# Mutating an antibody against the protease Prp

Our target was the ribosomal processing cysteine protease Prp from Clostridiaceae: MIKIVIKRNENGNISEFDIKGHASSAKAGEDIVCAAVSVLSQTTLLGLYEILKIELDHQREKGDIYCRIPDNLPQSKREDANILLETMVLGLKSLVIGYPKYIELHDKEV

We started from this antibody Fv (heavy chain H:, light chain L:, each numbered sequentially; target residues unprefixed): VH: EVQLVESGGGLVQPGGSLRLSCAASGFIFSKHAMTWVRQAPGKGLEWVSVIFKGGSTYYADSVKGRFTISRHNSKNTLFLQMNSLRAEDTAVYYCAREPFFGFMDVWGQGTTVTVSS VL: DIQMTQSPSSLSASVGDRVTITCRASQSVSIYLNWYQQKPGKAPKLLIFAASNLHTGAPSRFSGSGSGTDFTLTISSLQPEDFATYYCQQGEDTTSLTFGQGTKLEIK

Predicted structure:
Amino acid sequence: MIKIVIKRNENGNISEFDIKGHASSAKAGEDIVCAAVSVLSQTTLLGLYEILKIELDHQREKGDIYCRIPDNLPQSKREDANILLETMVLGLKSLVIGYPKYIELHDKEV
Amino acid sequence: EVQLVESGGGLVQPGGSLRLSCAASGFIFSKHAMTWVRQAPGKGLEWVSVIFKGGSTYYADSVKGRFTISRHNSKNTLFLQMNSLRAEDTAVYYCAREPFFGFMDVWGQGTTVTVSS
Amino acid sequence: DIQMTQSPSSLSASVGDRVTITCRASQSVSIYLNWYQQKPGKAPKLLIFAASNLHTGAPSRFSGSGSGTDFTLTISSLQPEDFATYYCQQGEDTTSLTFGQGTKLEIK
């Protein structure tokens, strides 16, 4: 079961996300979900790090991904980051609809 | 500017101990995983150890049980305690910053460890 | 551990040549493949991260490609300062990083 937690600040902006995939073995359907989550999260992190040049508070350890967005971003960078992050969440929510046995997502507001 | 400066290398006999230090500046040290990589004379790069920002540590099999990586976040300093040193531990030791994707974007200039009688 | 094998171990080339170096992983590393350049007596420098992303400050003549197990570093038009040793390194297992054995690029 892949567990995704999205945290939002008081403005509704995504402030952090946590993806835990306890990959024991790949089964039919689980392989597809793991690959899709990996691509969505990796591409989003690449966009934040390489394109927007944001110094993230992030870690990837044994398939677990954690990322926190700095609170002090310039307005234009925050807006661009929001586009990337909300796009990632839309993709992840689509996976939850298609594969509810393999992935769950919790979208938390402060 | 981001800088990493290693120190503590030297000549040591087999079975001896040595502690390497890496002083970091120009970035928020506590938000990054930090890594040691070594290079024996005339040889390639060999990963040694990593410490994650949460304190988890991992080691190459060749040093496991003999080396201990640690960090002091408020002093921006990374350490490598090397015990039970062997001739094959002779190398230049680099510290490196690992921001994301398992790559090392900033490297120190290295400190030399020589293990010989 | 994930083993990384580079080809060739060394090569000679002339300024202006197109150079290709390959790296193969013993199992899939997804896109987590990085390339470094090292000149004698100096620390390695990051060139390419995550298979194909040019590191800030690296010359645009360097490019990376591949995914899974097979990766390529390409230098489109070799310059005098590109004579160095090149290493690939997998970052898929962030708890046990591994490097290829290196490729030494020499002046013909």
């Amino acid at each position: 079961m892949i567990k995704i937690v999205i945290k939002r600040n008081e403005n509704g902006n995504i402030s952090e996300f946590d993806i835990k995939g306890h990959a024991s073995s790949a089964k039919a359907g689980e392989d597809i979900v793991c690959a899709a989550v990996s691509v969505l999260s990796q591409t989003t992190l690449l966009g934040l790090y390489e394109i927007l040049k944001i110094e993230l508070d992030h870690q990837r350890e044994k398939g677990d991904i954690y990322c926190r967005i700095p609170d002090n971003l310039p307005q234009s960078k925050r807006e661009d980051a929001n586009i990337l992050l909300e796009t990632m969440v839309l993709g992840l929510k689509s996976l939850v609809i298609g594969y509810p046995k393999y992935i769950e997502l919790h979208d938390k507001e402060v | 500017e981001v800088q990493l400066v290693e120190s503590g290398g030297g000549l040591v006999q087999p079975g001896g101990s040595l502690r390497l230090s890496c002083a970091a500046s120009g970035f928020i040290f506590s938000k990054h995983a930090m890594t040691w990589v070594r290079q024996a004379p005339g040889k390639g790069l060999e990963w040694v150890s990593v410490i994650f920002k949460g304190g988890s540590t991992y080691y190459a099999d060749s040093v496991k049980g003999r080396f201990t990586i640690s960090r002091h976040n408020s002093k921006n300093t990374l350490f490598l305690q090397m015990n039970s040193l062997r001739a094959e531990d002779t190398a230049v030791y680099y510290c490196a910053r690992e921001p994301f994707f398992g790559f090392m974007d900033v490297w120190g200039q290295g400190t030399t460890v020589t293990v010989s009688s | 551990d994930i083993q990384m094998t580079q080809s060739p171990s060394s090569l000679s080339a002339s300024v202006g040549d197109r150079v290709t170096i390959t790296c193969r992983a013993s199992q899939s590393v997804s896109i987590y493949l990085n390339w470094y350049q090292q000149k004698p007596g100096k620390a390695p420098k990051l060139l390419i991260f995550a298979a194909s992303n040019l590191h800030t400050g690296a010359p645009s003549r360097f490019s990376g490609s591949g995914s899974g197990t097979d990766f390529t570093l390409t230098i489109s038009s070799l310059q005098p300062e590109d004579f160095a040793t090149y290493y690939c390194q997998q970052g898929e297992d962030t708890t046990s990083l591994t490097f290829g054995q290196g490729t030494k690029l020499e002046i013909k």

Every structure and binding outcome here was predicted by computation, and none was measured.

## Step 1: H:K53->R

We began with H:K53->R in CDR-H2, which was predicted to bind worse. Arginine kept lysine's contacts with Q59 and Y66 but lost the salt bridge to D57. New contacts from H:H32 and H:A33 apparently did not compensate. Keeping the charge, then, did not mean keeping the partner.

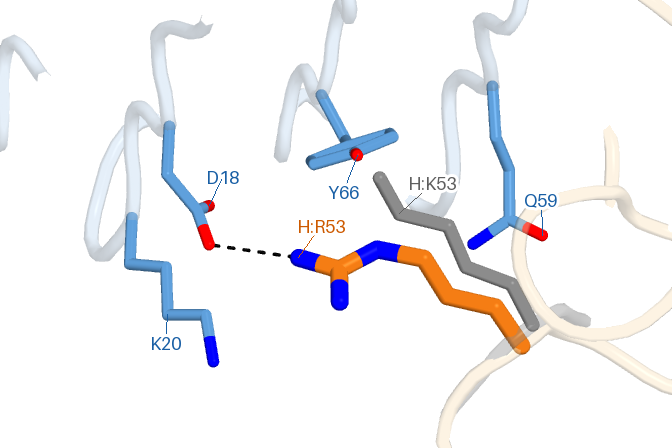
H:K53->R near D18, K20, Q59 and Y66, with the old binder laid onto the new pose (old side chain gray, new orange, target blue). Throughout, dashed lines are the polar contacts of just the one model drawn; the text goes by what most predictions agree on, which may be fewer bonds.

## Step 2: H:F100->L

In CDR-H3, H:F100->L reduced predicted binding. The phenylalanine had rested against helix residue L45 and strand residue H58, and with leucine the complex could not be placed reliably. Hydrophobicity without the broad ring was perhaps insufficient.

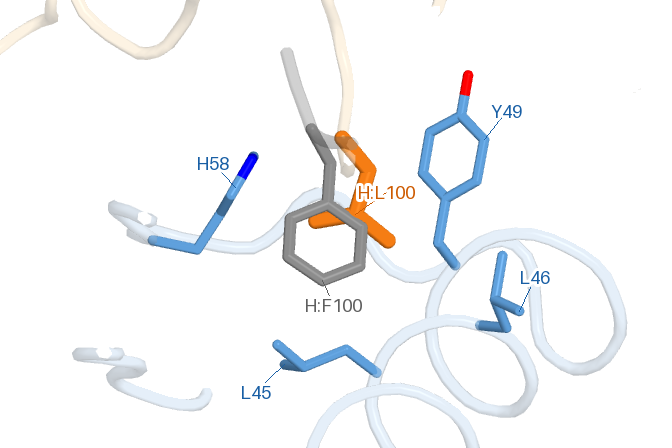
H:F100->L with L45, L46, Y49 and H58.

## Step 3: H:F27->Y and H:F101->K

Pairing H:F27->Y with H:F101->K sharply decreased predicted affinity and left the binding mode uncertain. H:F27 had only grazed E55, whereas H:F101 had covered helical Q42, L45 and L46. A charge against those leucines was the likelier problem, though neither mutation was tested alone.

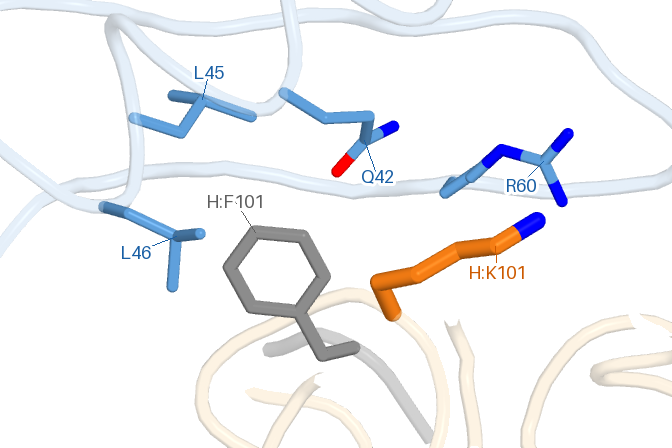
H:F101->K with Q42, L45, L46 and R60.

## Step 4: H:F103->I

H:F103->I, also in CDR-H3, ranked far lower. The ring had leaned on Y49, and a shorter, branched side chain probably could not replace that aromatic pairing. No trustworthy pose emerged to confirm this.

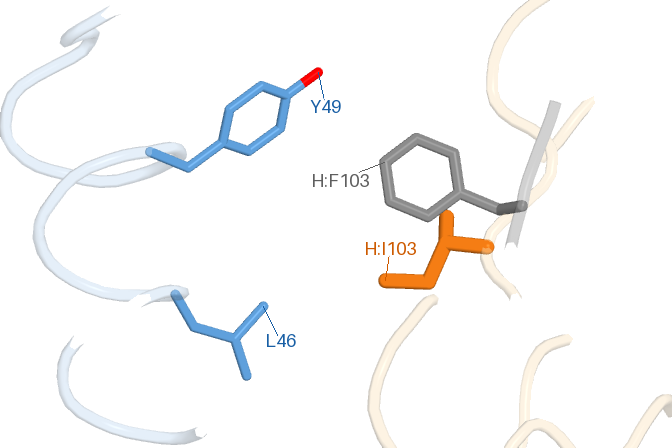
H:F103->I beside L46 and Y49.

## Step 5: H:K31->S and L:T94->F

With H:K31->S and L:T94->F, the modelled interaction got much weaker, and its geometry was unresolved. H:K31 had lain against D57, while L:T94 in CDR-L3 had hydrogen-bonded to the R60 backbone. Shortening the lysine, or trading a hydroxyl for a bulky ring, could each have hurt.

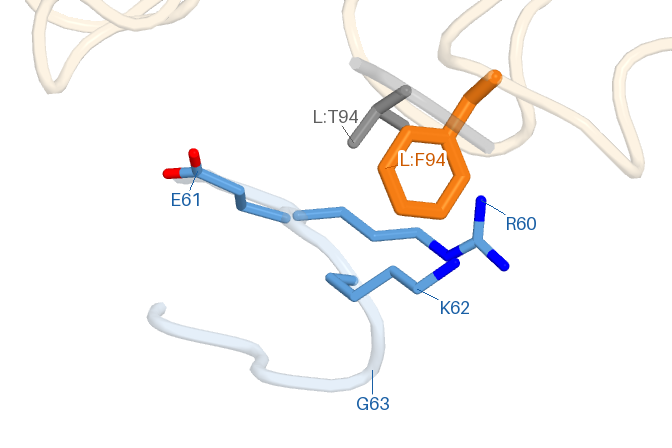
L:T94->F with R60, E61, K62 and G63.

## Step 6: H:F52->G and H:P99->H

Next came H:F52->G with H:P99->H, and predicted affinity decreased. H:F52 had covered Q59 and E61, and H:P99 had made a backbone hydrogen bond to H58. Glycine may have left a gap, or histidine crowded the loop, but the pose was too uncertain to tell.

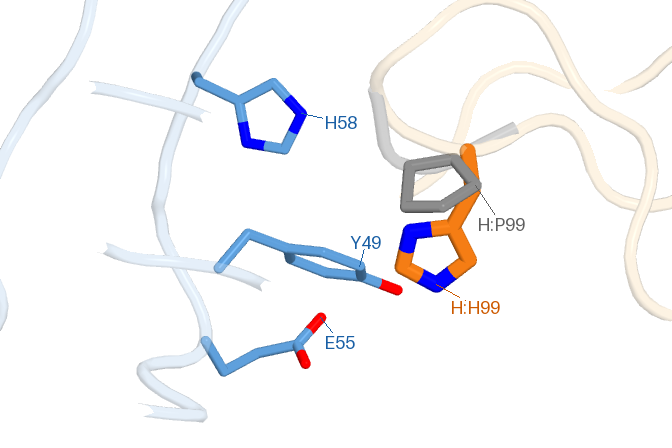
H:P99->H near Y49, E55 and H58.

## Step 7: H:K53->R and H:P99->G

The combination of H:K53->R and H:P99->G was predicted to bind far better, and replaced the starting design as the parent sequence. Arginine again gave up the D57 salt bridge, glycine only brushed H58, and H:F101 left Q42. However, H:H32 gained a hydrogen bond to D57, and H:K31 reached Y66.

Remember that arginine alone had ranked lower. That pointed to glycine, by itself or together with arginine, perhaps because a more flexible CDR-H3 let the interface settle.

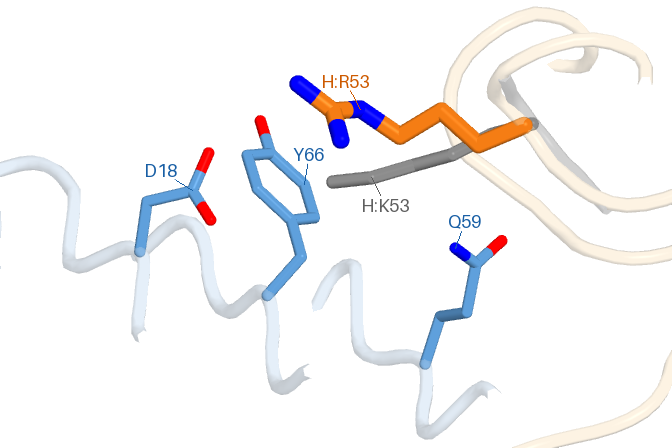
H:K53->R with D18, Q59 and Y66, the old binder laid onto the new pose.

## Step 8: H:I28->L and H:F103->Q

On this new parent, H:I28->L with H:F103->Q greatly reduced predicted binding. Leucine, like isoleucine, merely skimmed D57. Glutamine hardly reached Y49, where the ring had engaged both Y49 and H58, and H:H32 lost its hydrogen bond to D57. Given step 4, the missing ring was the main suspect.

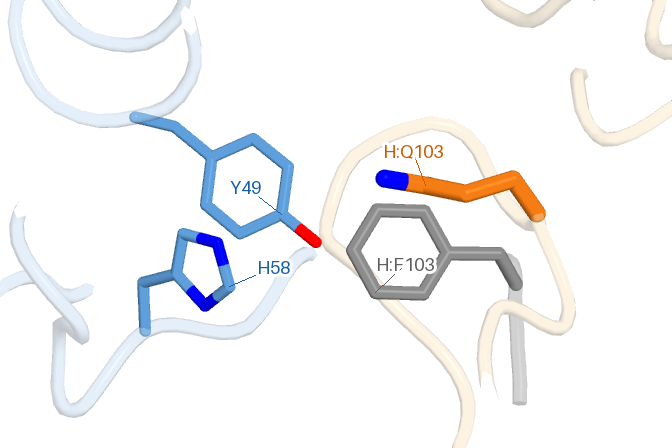
H:F103->Q beside Y49 and H58.

## Step 9: H:F100->E

H:F100->E was predicted to bind far worse. In the parent sequence, this phenylalanine nestled among Q42, L45, H58, Q59, R60 and I65, with backbone hydrogen bonds to H58 and R60. Glutamate retained only packing against H58, and CDR-H1 lost contacts with D57 and Y66. This partly hydrophobic site probably could not repay the cost of burying a carboxylate.

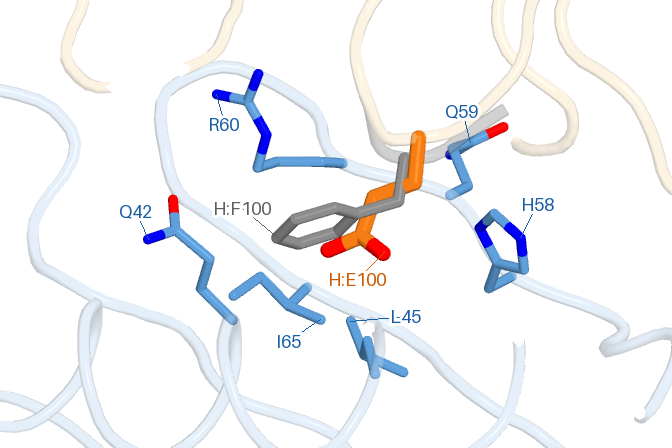
H:F100->E among Q42, L45, H58, Q59, R60 and I65.

## Step 10: H:I28->N

Over in CDR-H1, H:I28->N increased predicted affinity and joined the parent sequence. Isoleucine had made only glancing contact with D57 and R68. Asparagine sat against D57 and hydrogen-bonded to it, plausibly because an amide suits an acidic neighbor. Elsewhere, L:H55 gained a hydrogen bond to Y49.

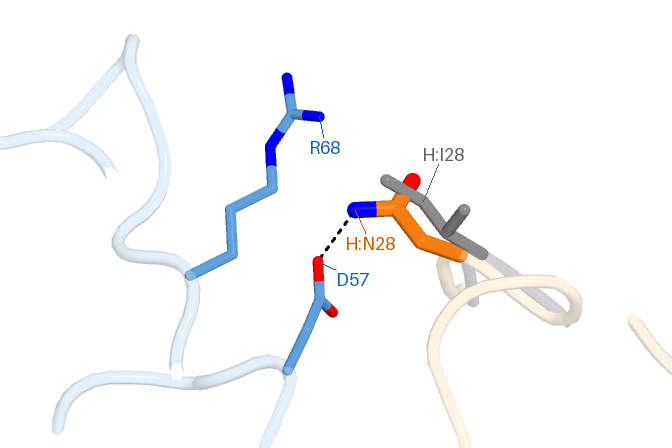
H:I28->N with D57 and R68.

## Step 11: H:F52->M and L:T94->D

Together, H:F52->M and L:T94->D ranked far lower. Methionine still touched Q59 and E61. Aspartate traded threonine's bond to the R60 backbone for an R60 salt bridge and bonds to the K62 and G63 backbone. That looked attractive, but H:N28 lost D57 and H:K31 lost Y66, so gains at one edge may have cost the other.

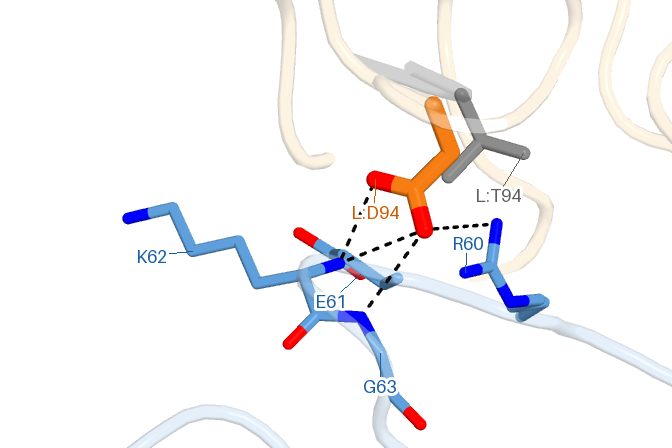
L:T94->D with R60, E61, K62 and G63.

## Step 12: H:F27->K

The modelled interaction weakened with H:F27->K. The ring's faint contact with E55 vanished, lysine found no lasting partner, and neighboring H:N28 lost its hydrogen bond to D57. The phenylalanine may have mattered mainly by supporting the shape of CDR-H1.

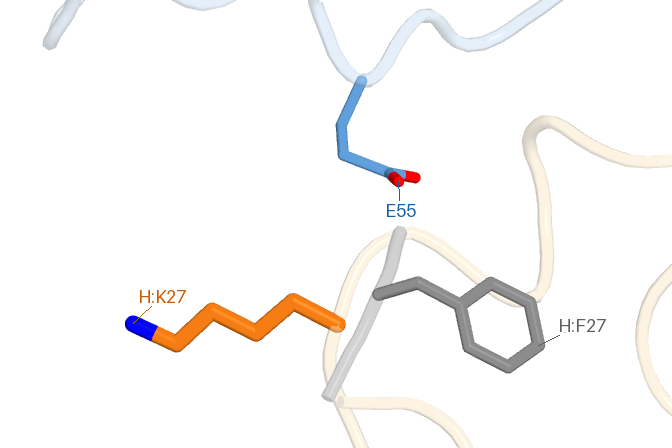
H:F27->K near E55.

## Step 13: H:G99->N and L:G91->Q

Predicted affinity fell steeply with H:G99->N and L:G91->Q. Asparagine gained a hydrogen bond to H58, and glutamine kept the backbone bond to R60. Yet H:F100 lost packing against Q59, H:F103 left H58, and H:H32 lost its D57 bond. Adding side chains at either glycine may have displaced more valuable neighbors.

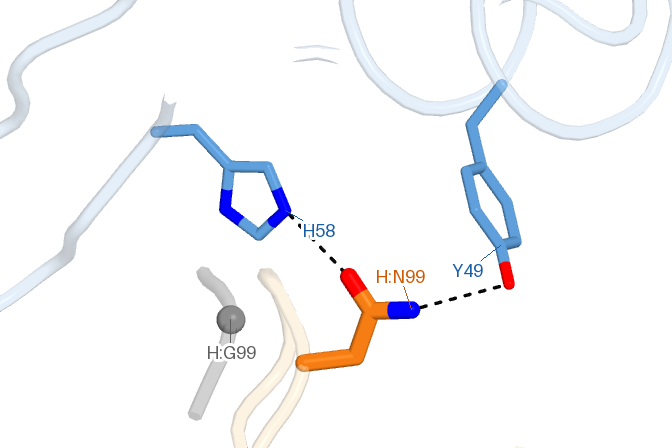
H:G99->N beside Y49 and H58.

## Step 14: H:F103->W

H:F103->W left predicted binding essentially unchanged, so the parent sequence kept phenylalanine. Tryptophan met the same partners, Y49 and H58. Alongside isoleucine and glutamine, this suggested that an aromatic face mattered here, while extra size added little.

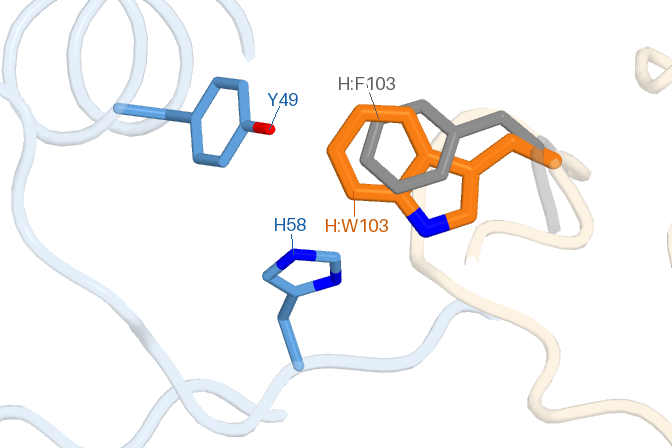
H:F103->W beside Y49 and H58.

## Step 15: H:R53->N and L:L54->Y

The variant carrying H:R53->N and L:L54->Y was predicted to bind worse. By now, the parent's arginine formed a salt bridge with D18 and touched Y66. Asparagine lost both, despite an added hydrogen bond to Q59. Tyrosine in CDR-L2 stayed as marginal to E50 as leucine had been, but adjacent L:H55 lost its Y49 bond, so either mutation could have contributed.

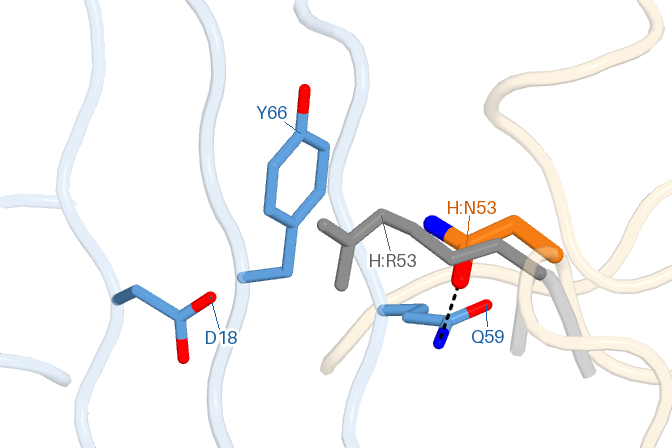
H:R53->N with D18, Q59 and Y66.

## Step 16: H:N28->G and H:F52->E

H:N28->G plus H:F52->E ranked far lower and gave no dependable pose. Glycine removed the amide that had bonded to D57, while glutamate replaced the ring lying over Q59 and E61. Repulsion from E61 may have compounded the lost bond.

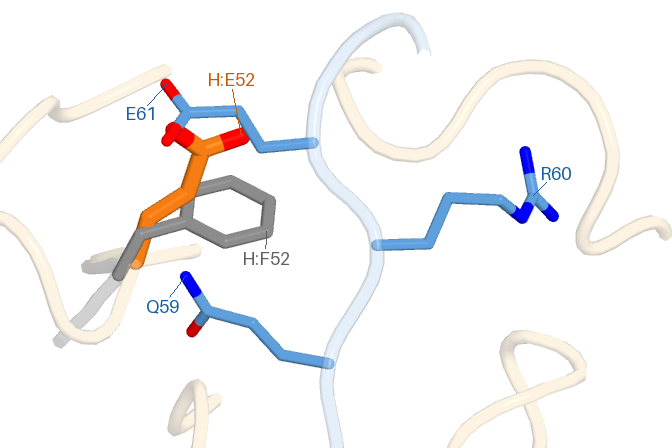
H:F52->E with Q59, R60 and E61, the variant laid onto the earlier design's pose.

## The resulting design

The best design carried H:I28->N, H:K53->R and H:P99->G: VH: EVQLVESGGGLVQPGGSLRLSCAASGFNFSKHAMTWVRQAPGKGLEWVSVIFRGGSTYYADSVKGRFTISRHNSKNTLFLQMNSLRAEDTAVYYCAREGFFGFMDVWGQGTTVTVSS VL: DIQMTQSPSSLSASVGDRVTITCRASQSVSIYLNWYQQKPGKAPKLLIFAASNLHTGAPSRFSGSGSGTDFTLTISSLQPEDFATYYCQQGEDTTSLTFGQGTKLEIK

It was predicted to bind far better than the start, with a confidently modelled interface.

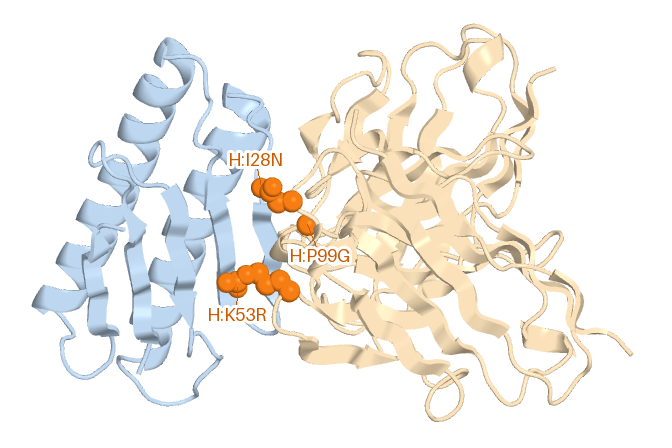
The whole final complex, with the target pale blue, the binder pale orange and the changed side chains as orange spheres.

## What Prp wanted from a binder

So, what did the predictions favor? At the center was an aromatic CDR-H3: H:F100 between helix and strand, H:F101 on L45 and L46, and phenylalanine or tryptophan at H:103 against Y49 and H58. Beside them, glycine was favored at H:99, at least with arginine at H:53 facing D18 and Y66.

Around that core, the predictions favored hydrogen-bonding partners for D57 at H:N28 and H:H32. The best model also kept H:F27, laid H:F52 over Q59 and E61, offered E61 the hydroxyls of H:S56 and H:Y58, and held R60 with small L:G91 and L:T94.

They disfavored aliphatic, polar or charged replacements for the central rings and, on the less certain evidence of paired mutations, replacing H:F52 or enlarging the interface glycines. A new hydrogen bond or salt bridge was no guarantee of better predicted binding when established contacts were lost elsewhere.